Recognition of a DUF7352 domain-containing protein by an antibody Fv

The surface that the antibody covered on its target, a DUF7352 domain-containing protein, was made mostly of loops, with a few strand residues among them. It offered a nonpolar patch, charged side chains of both signs and stretches of accessible backbone. All structures and binding outcomes described here were predicted by computer, and none was measured.

Target sequence: MTPDPHHIQKYQLLVESSLAIPLSPQAEVIFVSITGPQHTPTIWVRVDRADLTPRVQRAFVLVRNGMPFPSSAQYRGTIAGPFRGPDGNFATRHVVEWPR

Starting design: VH: EVQLQESGPSLVKPSQTLSLTCSVTGDSIELKFWSWIRKFPGNKLEYMGYITPFDYPEYHPSLKSRISITRDTSKNQHYLQLSSVTTEDTATYYCANGALDYWGEGTLVTVSA VL: DIVLTQSPATLSVTPGDSVSLSCRASQSVYANLHWYQQKSHESPRLLIKYANQLESGIPSRFSGSGSGTDFTLSINSVETEDFGMYFCQQSLSDIKTFGGGTKLEIK

Modelled complex:
């Protein structure tokens, strides 16, 4: 019996900080939410334990409603969190993967 | 290691536009957020705003009508412009990354007739 | 705006004393509260991120606690290089705000 080849890893995304993560091109974002007492935006990524493909920089950006982004970027999920936009009102965040 | 350095004039006349450059070395600015902060006489810190990887800035509401934050990824620089300055804009200006864990050395800008 | 109120404004101590600095937020910021040190003629230096996470390279005599609205920076056995200004900062909002600061000075 072989071990399960897949693992789920999580990566925290700071709203205003670094967005690039070294990941396999094959790794798949499967869920987005918030984690921890800081309510940090987080992505869950399914990775294959046996995947030796060289890692690439995959960039994830949090966008608010009405914020434009390139048509080639890929939507990954939406996070309803306690975050506030520039006007001080609650602002939903959407996770978008920047094109490579 | 990552270093940030502010540059620009140290003296600006009222009603003019203050223009500052932040030069970043040791990391690319393309996929990160970049911030401007100022410290007034009396040790009050004010977060002015940031620029996103999508070239969209966000500004402190009190500055929105007269502030511009931009970037040039080919030069690895980001910029602050503050128009219609008054003596109340006299401060030390800092650039920083989005998480505010890397700061420039700061540059004092005096607004004086 | 999320207002951060720091107290005391000034704290006079002798090296070797242990001290606590307070930061109170006008609304819950959860654990999105950070602490900075700024010495004369220097840039702010991050000490504690996310209420209680010690930044790499910061001495272990610094620690942070709290969540929600009430936060504390503690310095165990103050050293002479610790004197200066201390600021808290919240990151729950896209537009960050800072506390008014606490000056730690030699008695």
């Amino acid at each position: 019996m072989t071990p399960d080849p897949h693992h789920i890893q999580k990566y925290q995304l700071l709203v205003e900080s670094s967005l690039a993560i070294p990941l396999s091109p094959q790794a798949e974002v499967i869920f987005v939410s918030i984690t921890g007492p800081q309510h940090t935006p987080t992505i869950w990524v399914r990775v294959d334990r046996a995947d030796l493909t060289p890692r690439v920089q995959r960039a994830f950006v949090l966008v608010r409603n009405g914020m434009p982004f390139p048509s080639s970027a890929q939507y990954r999920g939406t996070i309803a969190g306690p975050f506030r936009g520039p006007d001080g009102n609650f602002a939903t965040r959407h996770v978008v993967e920047w094109p490579r | 290691e990552v270093q940030l350095q502010e540059s620009g004039p140290s003296l600006v006349k009222p009603s003019q536009t203050l223009s500052l450059t932040c030069s970043v070395t040791g990391d690319s600015i393309e996929l990160k957020f970049w911030s401007w902060i100022r410290k007034f006489p009396g040790n009050k810190l004010e977060y002015m705003g940031y620029i996103t990887p999508f070239d969209y800035p966000e500004y402190h509401p009190s500055l929105k009508s007269r502030i511009s934050i931009t970037r040039d990824t080919s030069k690895n620089q980001h910029y602050l412009q503050l128009s219609s300055v008054t003596t109340e804009d006299t401060a030390t200006y800092y650039c920083a990354n989005g998480a505010l864990d890397y700061w420039g050395e700061g540059t004092l800008v005096t607004v004086s007739a | 705006d999320i207002v951060l109120t720091q107290s005391p404004a000034t704290l006079s101590v002798t090296p070797g004393d242990s001290v606590s600095l307070s930061c109170r937020a006008s609304q819950s910021v959860y654990a999105n509260l950070h602490w900075y040190q700024q010495k004369s003629h220097e840039s702010p230096r991050l000490l504690i991120k996310y209420a209680n996470q010690l930044e790499s390279g910061i001495p272990s005599r610094f620690s942070g606690s709290g969540s929600g609205t009430d936060f504390t920076l503690s310095i165990n056995s103050v050293e002479t290089e610790d004197f200066g200004m201390y600021f808290c900062q919240q990151s729950l909002s896209d537009i960050k705000t800072f506390g008014g600061g606490t000056k730690l000075e030699i008695k």

Binder residues carry H: for the heavy chain or L: for the light chain, and target residues have no prefix. Numbering is sequential along each chain. Each trial was built on, and compared with, the best design so far, called the reference.

At the start, H:F54 lay against target V61, V63, F69, P70 and W98. Salt bridges joined H:E58 to R64, L:D94 to R64 and R93, and L:K96 to E16, while CDR-L1 met Q38, H39 and P82.

Trial 1 introduced H:F33→Y and L:S93→A, and was predicted to outperform the starting reference. In CDR-H1, the aromatic ring changed partners from E16 to L19. In CDR-L3, alanine rested on R84, which serine had only grazed. H:A99 also gained a backbone hydrogen bond with E16, although L:L92 lost its own with R84. A closer fit along the E16 loop may explain the gain, but neither mutation was tested alone. Both were kept.

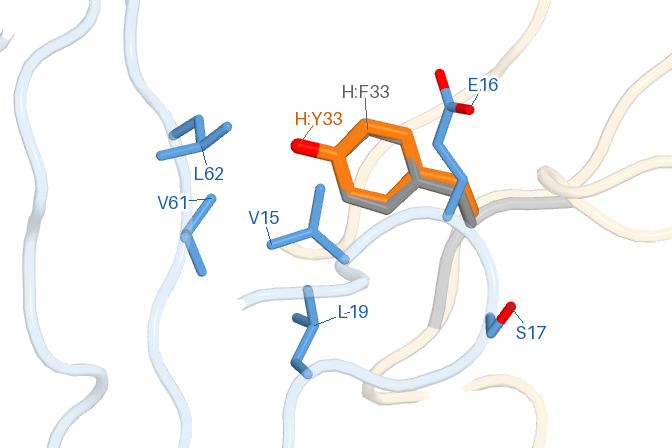
H:F33→Y near target V15, E16 and L19, with the old side chain gray, the new one orange and the target residues blue. Throughout, dashed lines are the polar contacts of just the one model drawn; the description keeps to bonds found in a majority of the models.

For trial 2, L:D94→N with L:K96→R, predicted binding was sharply down. These CDR-L3 positions had formed salt bridges, the aspartate with R64 and R93 and the lysine with E16. The mutant could not be placed reliably, so its contacts were unknown. Asparagine lacks the charge that suits a pair of arginines, and arginine presents a broader head than lysine, so either could have been costly. Neither was kept.

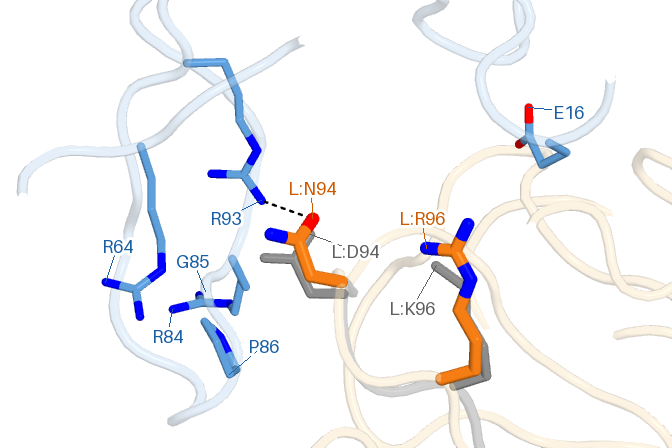
L:D94→N and L:K96→R with target E16, R64 and R93.

Given H:E58→F and L:Y50→L in trial 3, the model expected greatly diminished binding. Phenylalanine in CDR-H2 lay against R64, M67 and P86, but could not replace the glutamate's salt bridge with R64. Leucine in CDR-L2 still met Q38, as tyrosine had. The lost charge pair seemed the likelier cause, and the reference stood.

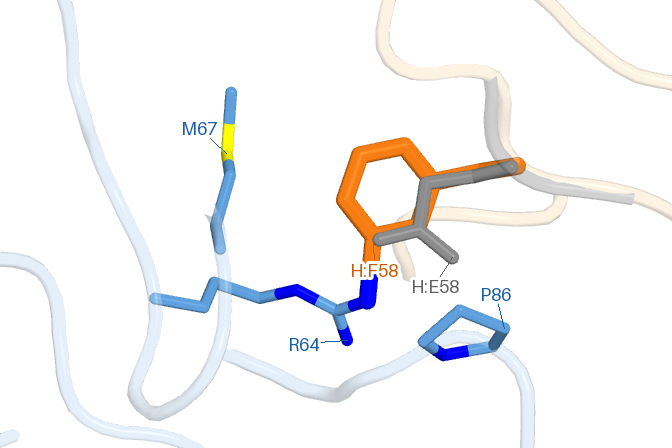
H:E58→F beside target R64, M67 and P86.

Trial 4 tried H:L31→F and L:N32→D; binding dropped steeply, according to the model. The CDR-H1 leucine had touched W98, and the CDR-L1 asparagine had hydrogen-bonded to the backbone of Q38. No dependable structure emerged for the mutant. A larger ring might have crowded the site, and aspartate cannot donate a hydrogen bond as an amide can, but both explanations were conjecture. The pair was discarded.

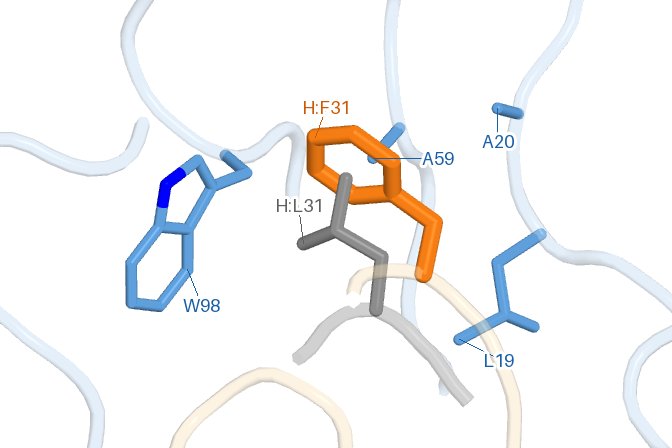
H:L31→F near target L19, A59 and W98.

Trial 5 combined L:I95→W with L:K96→R, and was predicted to fall far below the reference. In CDR-L3, isoleucine had rested on P86, next to the lysine that paired with E16. The mutant's position on the target was uncertain. Enlarging adjacent side chains may have overfilled this part of the interface, and neither change was retained.

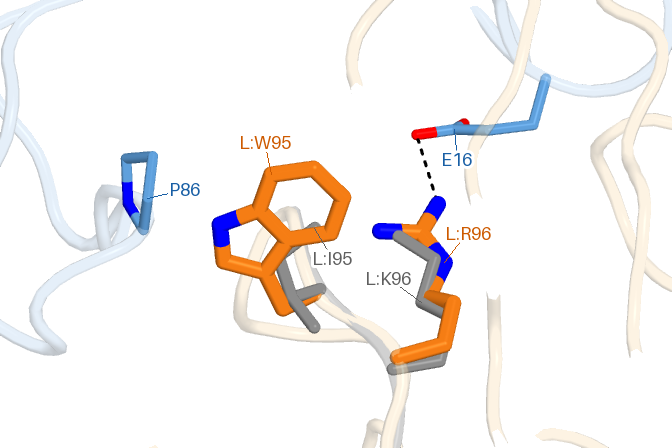
L:I95→W and L:K96→R with target E16 and P86.

The call for trial 6, H:Y59→W with L:A93→W, was that predicted binding was down. Either ring at H:59 only brushed P86. Tryptophan at L:93 kept contact with R84 and reached G88, but R84 lost its hydrogen bond with L:Q27 and its packing with L:L92. The added bulk apparently disturbed its neighbours, and the reference was unchanged.

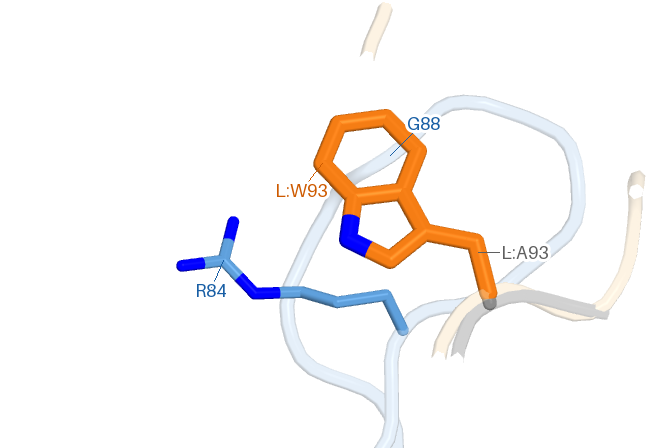
L:A93→W beside target R84 and G88.

Given H:F54→W and L:L92→F in trial 7, the model expected essentially unaltered binding. Tryptophan kept V63 and W98 and added M67, while giving up V61, F69 and P70. Phenylalanine at L:92 kept R84 and added P82. Both sites seemed to tolerate a larger nonpolar group, though a gain at one could have masked a loss at the other. The mutations were not adopted.

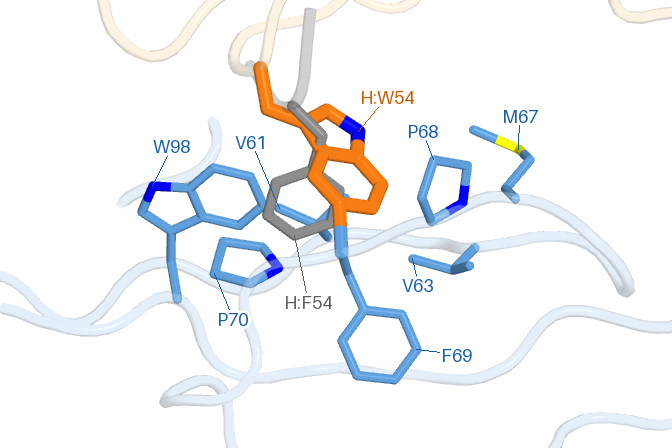
H:F54→W among target V63, M67, F69, P70 and W98.

Trial 8 tried H:L31→T and L:Y30→H; modelled binding fell sharply. Threonine still touched W98, and histidine in CDR-L1 still met H39 and P82. Elsewhere, H:P53 shifted from L19 to V61, and L:N32 lost its packing against Q38. These modest changes did not explain so large a decline. Both mutations were set aside.

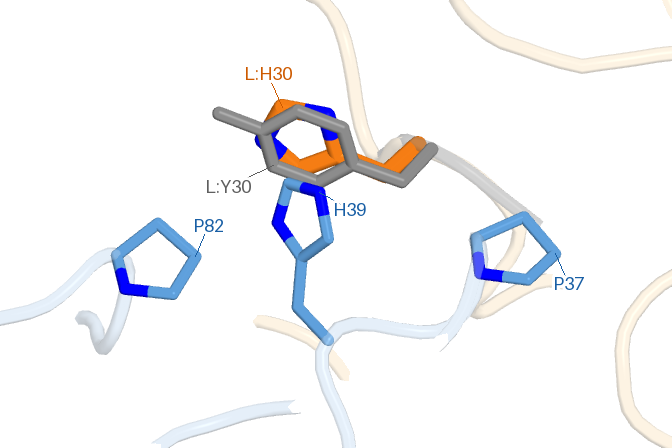
L:Y30→H near target P37, H39 and P82.

Trial 9 made H:F54→Q and H:Y59→T, and was predicted to underperform the reference. Of the nonpolar patch that phenylalanine had covered, glutamine retained only W98, while threonine lost the faint contact with P86. Nearby, H:T52 and H:Y56 parted from M67 and P68, respectively. A flexible polar chain was probably a poor substitute for a ring here, and the pair was dropped.

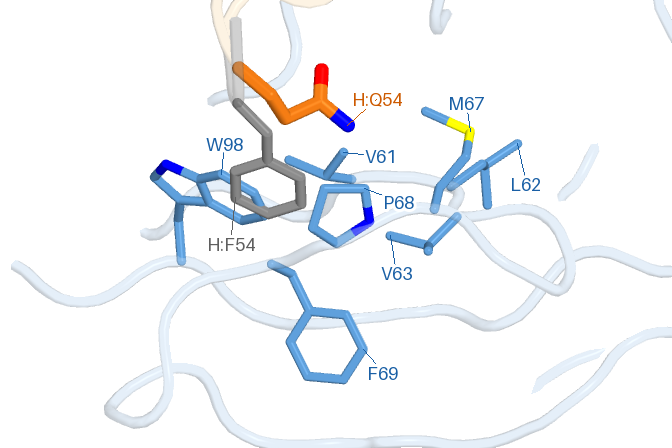
H:F54→Q with target V61, V63, F69 and W98.

For trial 10, H:P53→L with L:S28→Q, predicted binding was up. Leucine in CDR-H2 preserved the proline's contact with L19 and extended to W98. H:L31 left W98 and formed a backbone hydrogen bond with L19, while H:T52 lost M67 and H:F54 lost V63. Neither residue at L:28 engaged the target consistently, which suggested, without proving, that the leucine mattered more. Both mutations entered the reference.

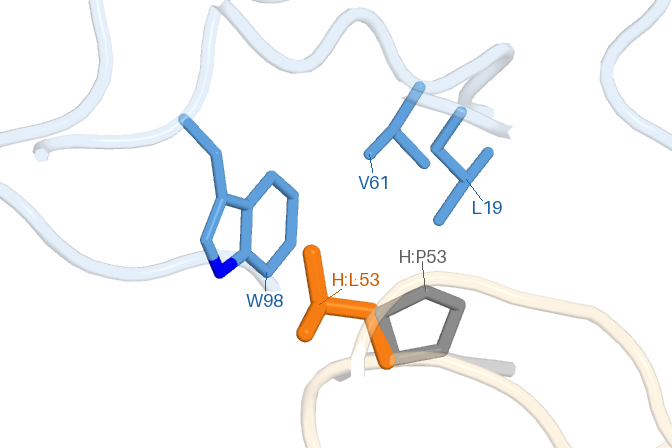
H:P53→L beside target L19, V61 and W98.

Given H:K32→F and H:A99→M in trial 11, the model expected much weaker binding. Lysine had lain against S18, whereas phenylalanine only skimmed S17 and S18. In CDR-H3, methionine still touched E16 but lacked the alanine's backbone hydrogen bond to it. The bond between H:L31 and L19 also disappeared. Bulkier side chains may have held the main chains apart, and neither was carried forward.

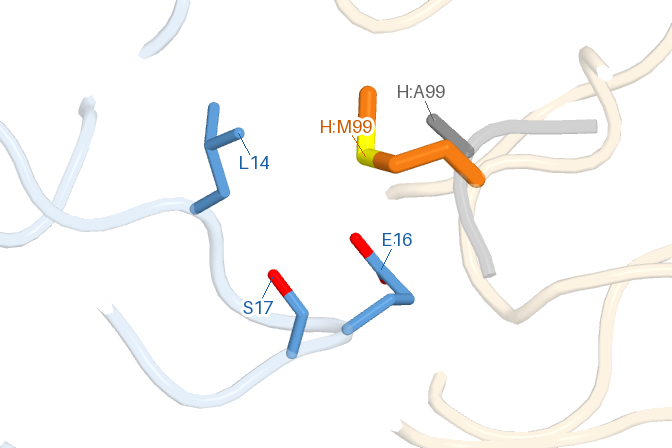
H:A99→M near target L14, E16 and S17.

Trial 12 tried H:F54→Y and L:N32→Y; binding dropped, according to the model. Tyrosine at H:54 kept P68, F69 and P70 but lost W98. At L:32, the hydrogen bond moved from the backbone of Q38 to that of H39, and the ring met F83. CDR-H1 meanwhile lost contacts with V15, S18 and L19, perhaps outweighing what was gained. The reference stayed.

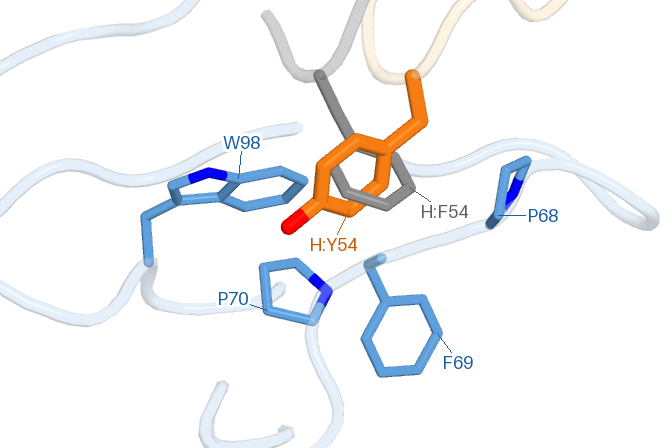
H:F54→Y among target P68, F69, P70 and W98.

Trial 13 paired H:L53→Y with L:K96→R, and its predicted binding stood far below that of the reference. Tyrosine kept L19 but exchanged W98 for V61, and CDR-H1 lost its hold on V15 and L19. Arginine made no lasting contact where lysine had paired with E16, suggesting that positive charge alone was not enough at L:96. Both were rejected.

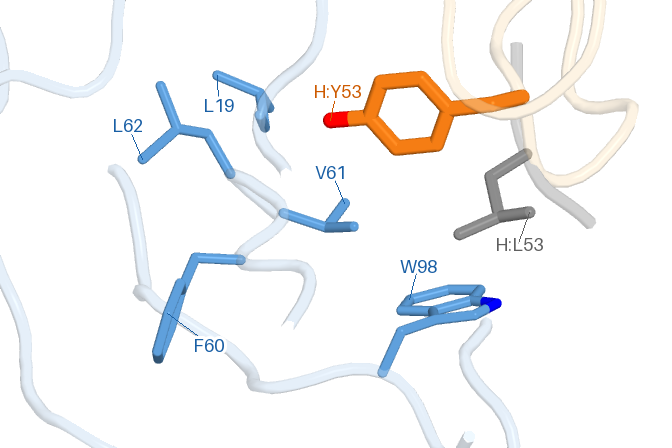
H:L53→Y near target L19, V61 and W98.

The call for trial 14, H:L53→V with L:D94→N, was that predicted binding was far down. Leucine had spanned L19 and W98, and aspartate had paired with R64 and R93. The new complex was too uncertain to interpret. Valine may have been too short, but the removal of negative charge, shared with trial 2, was also a plausible cause. Neither mutation was kept.

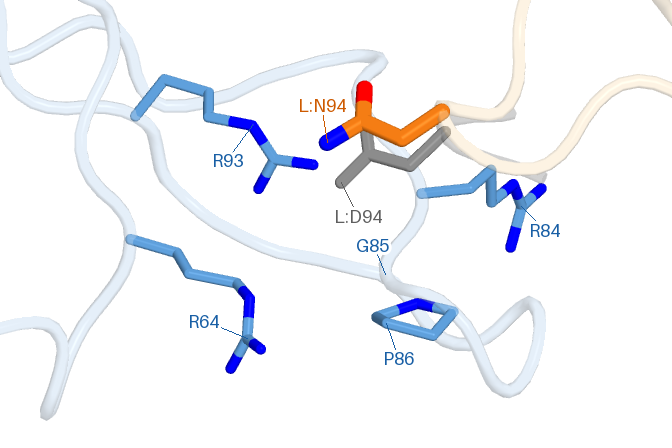
L:D94→N with target R64, R84 and R93.

Given H:L31→D and H:G98→S in trial 15, the model expected severely diminished binding. Aspartate traded the backbone hydrogen bond with L19 for bonds to S17 and S18. Serine bonded to the backbone of E16, a residue that glycine had scarcely reached. However, H:Y33 came away from V15 and L19, and H:K32 from S18. The new polar contacts may not have repaid the lost packing and the cost of shedding water. The reference held.

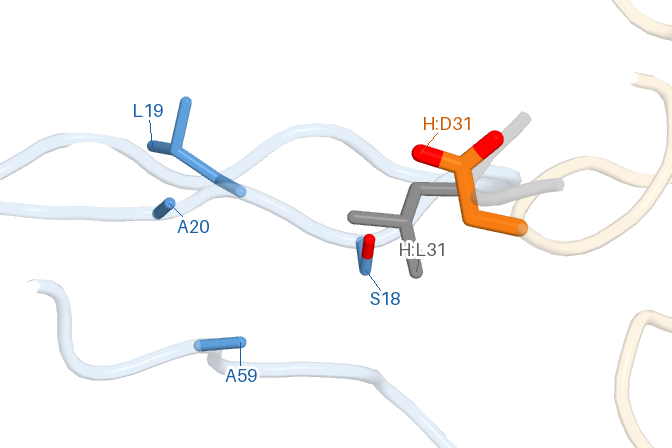
H:L31→D beside target S18, L19 and A20.

Trial 16 tried H:L31→I and H:Y33→F; computed binding fell steeply. The backbone at H:31 bonded to S18 instead of L19, and phenylalanine kept E16 but lost V15 and L19. H:L53 also left L19, and H:A99 left E16. Even conservative changes seemed able to unsettle the fit along this target loop, and both were discarded.

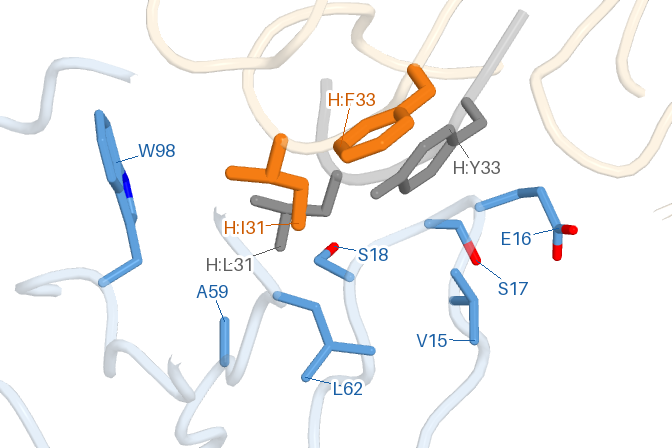
H:Y33→F and H:L31→I with target V15, E16, S18 and W98.

Trial 17 introduced L:N32→G and L:I95→P, and was predicted to underperform the reference by a wide margin. Asparagine had bonded to the Q38 backbone, and isoleucine had leaned on P86. Glycine removes the bonding side chain and proline constrains its loop, but without a trustworthy structure the cause remained open. Neither was retained.

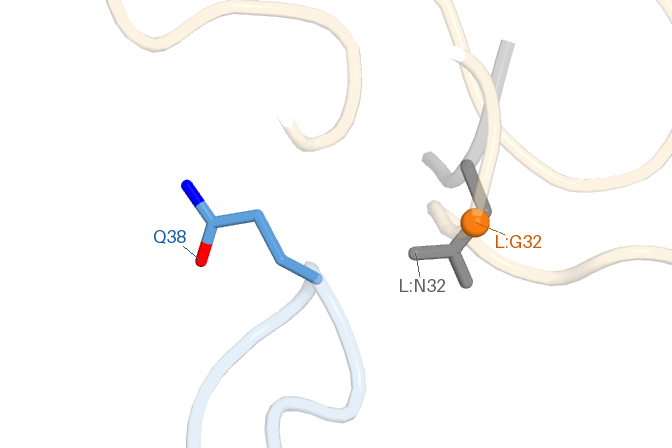
L:N32→G beside target Q38.

For trial 18, L:Y50→G with L:L92→I, predicted binding was up. Glycine gave up most of the tyrosine's contact with Q38. Isoleucine settled on P82 and made a backbone hydrogen bond with R84, where leucine had only grazed both. H:G98 gained a backbone bond with E16, H:A99 reached S17 and H:E58 packed against R64. Together the mutations may have let the Fv seat more closely, and both were kept.

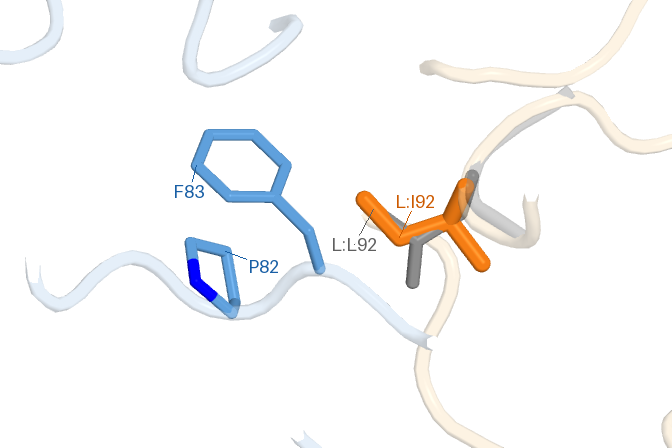
L:L92→I near target P82 and F83.

The design from trial 18 was the best overall, with a confidently modelled interface and far better predicted binding than the start. It carried H:F33→Y, H:P53→L, L:S28→Q, L:Y50→G, L:L92→I and L:S93→A.

Final design: VH: EVQLQESGPSLVKPSQTLSLTCSVTGDSIELKYWSWIRKFPGNKLEYMGYITLFDYPEYHPSLKSRISITRDTSKNQHYLQLSSVTTEDTATYYCANGALDYWGEGTLVTVSA VL: DIVLTQSPATLSVTPGDSVSLSCRASQQVYANLHWYQQKSHESPRLLIKGANQLESGIPSRFSGSGSGTDFTLSINSVETEDFGMYFCQQSIADIKTFGGGTKLEIK

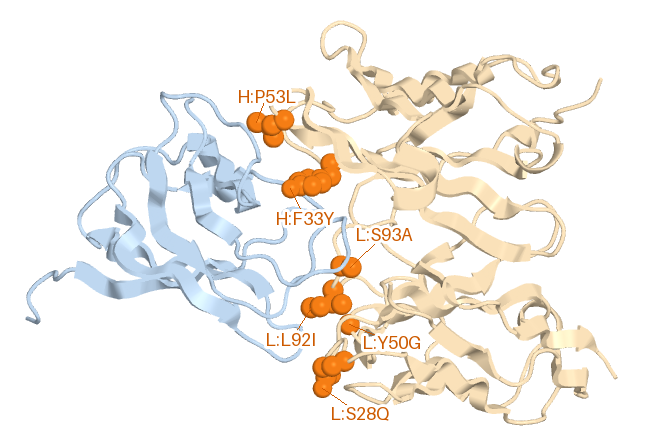
The whole final complex, with the target pale blue, the binder pale orange and the side chains that differ from the start as orange spheres.

Because mutations came in pairs, preferences at single positions remained inferences. On the target's nonpolar surface, the predictions favored tyrosine at H:33 against V15 and L19, leucine at H:53 across L19 and W98, and phenylalanine at H:54, where tryptophan appeared tolerable. They favored complementary charges, with H:E58 and L:D94 facing the target arginines and lysine at L:96 facing E16. They also favored close approach to the target backbone, through H:L31, small residues at H:98 and H:99, L:N32 and L:I92, supported by packing from L:Y30 and L:I95. A ring at L:50 appeared dispensable.

The changes to avoid, by these predictions, were neutralizing the acidic residues, putting arginine at L:96, replacing H:L31, making H:54 more polar, and adding bulk at H:99, L:93 or L:95. New contacts generally did not improve predicted binding when they came at the expense of a salt bridge or of the fit along the target loop from V15 to L19.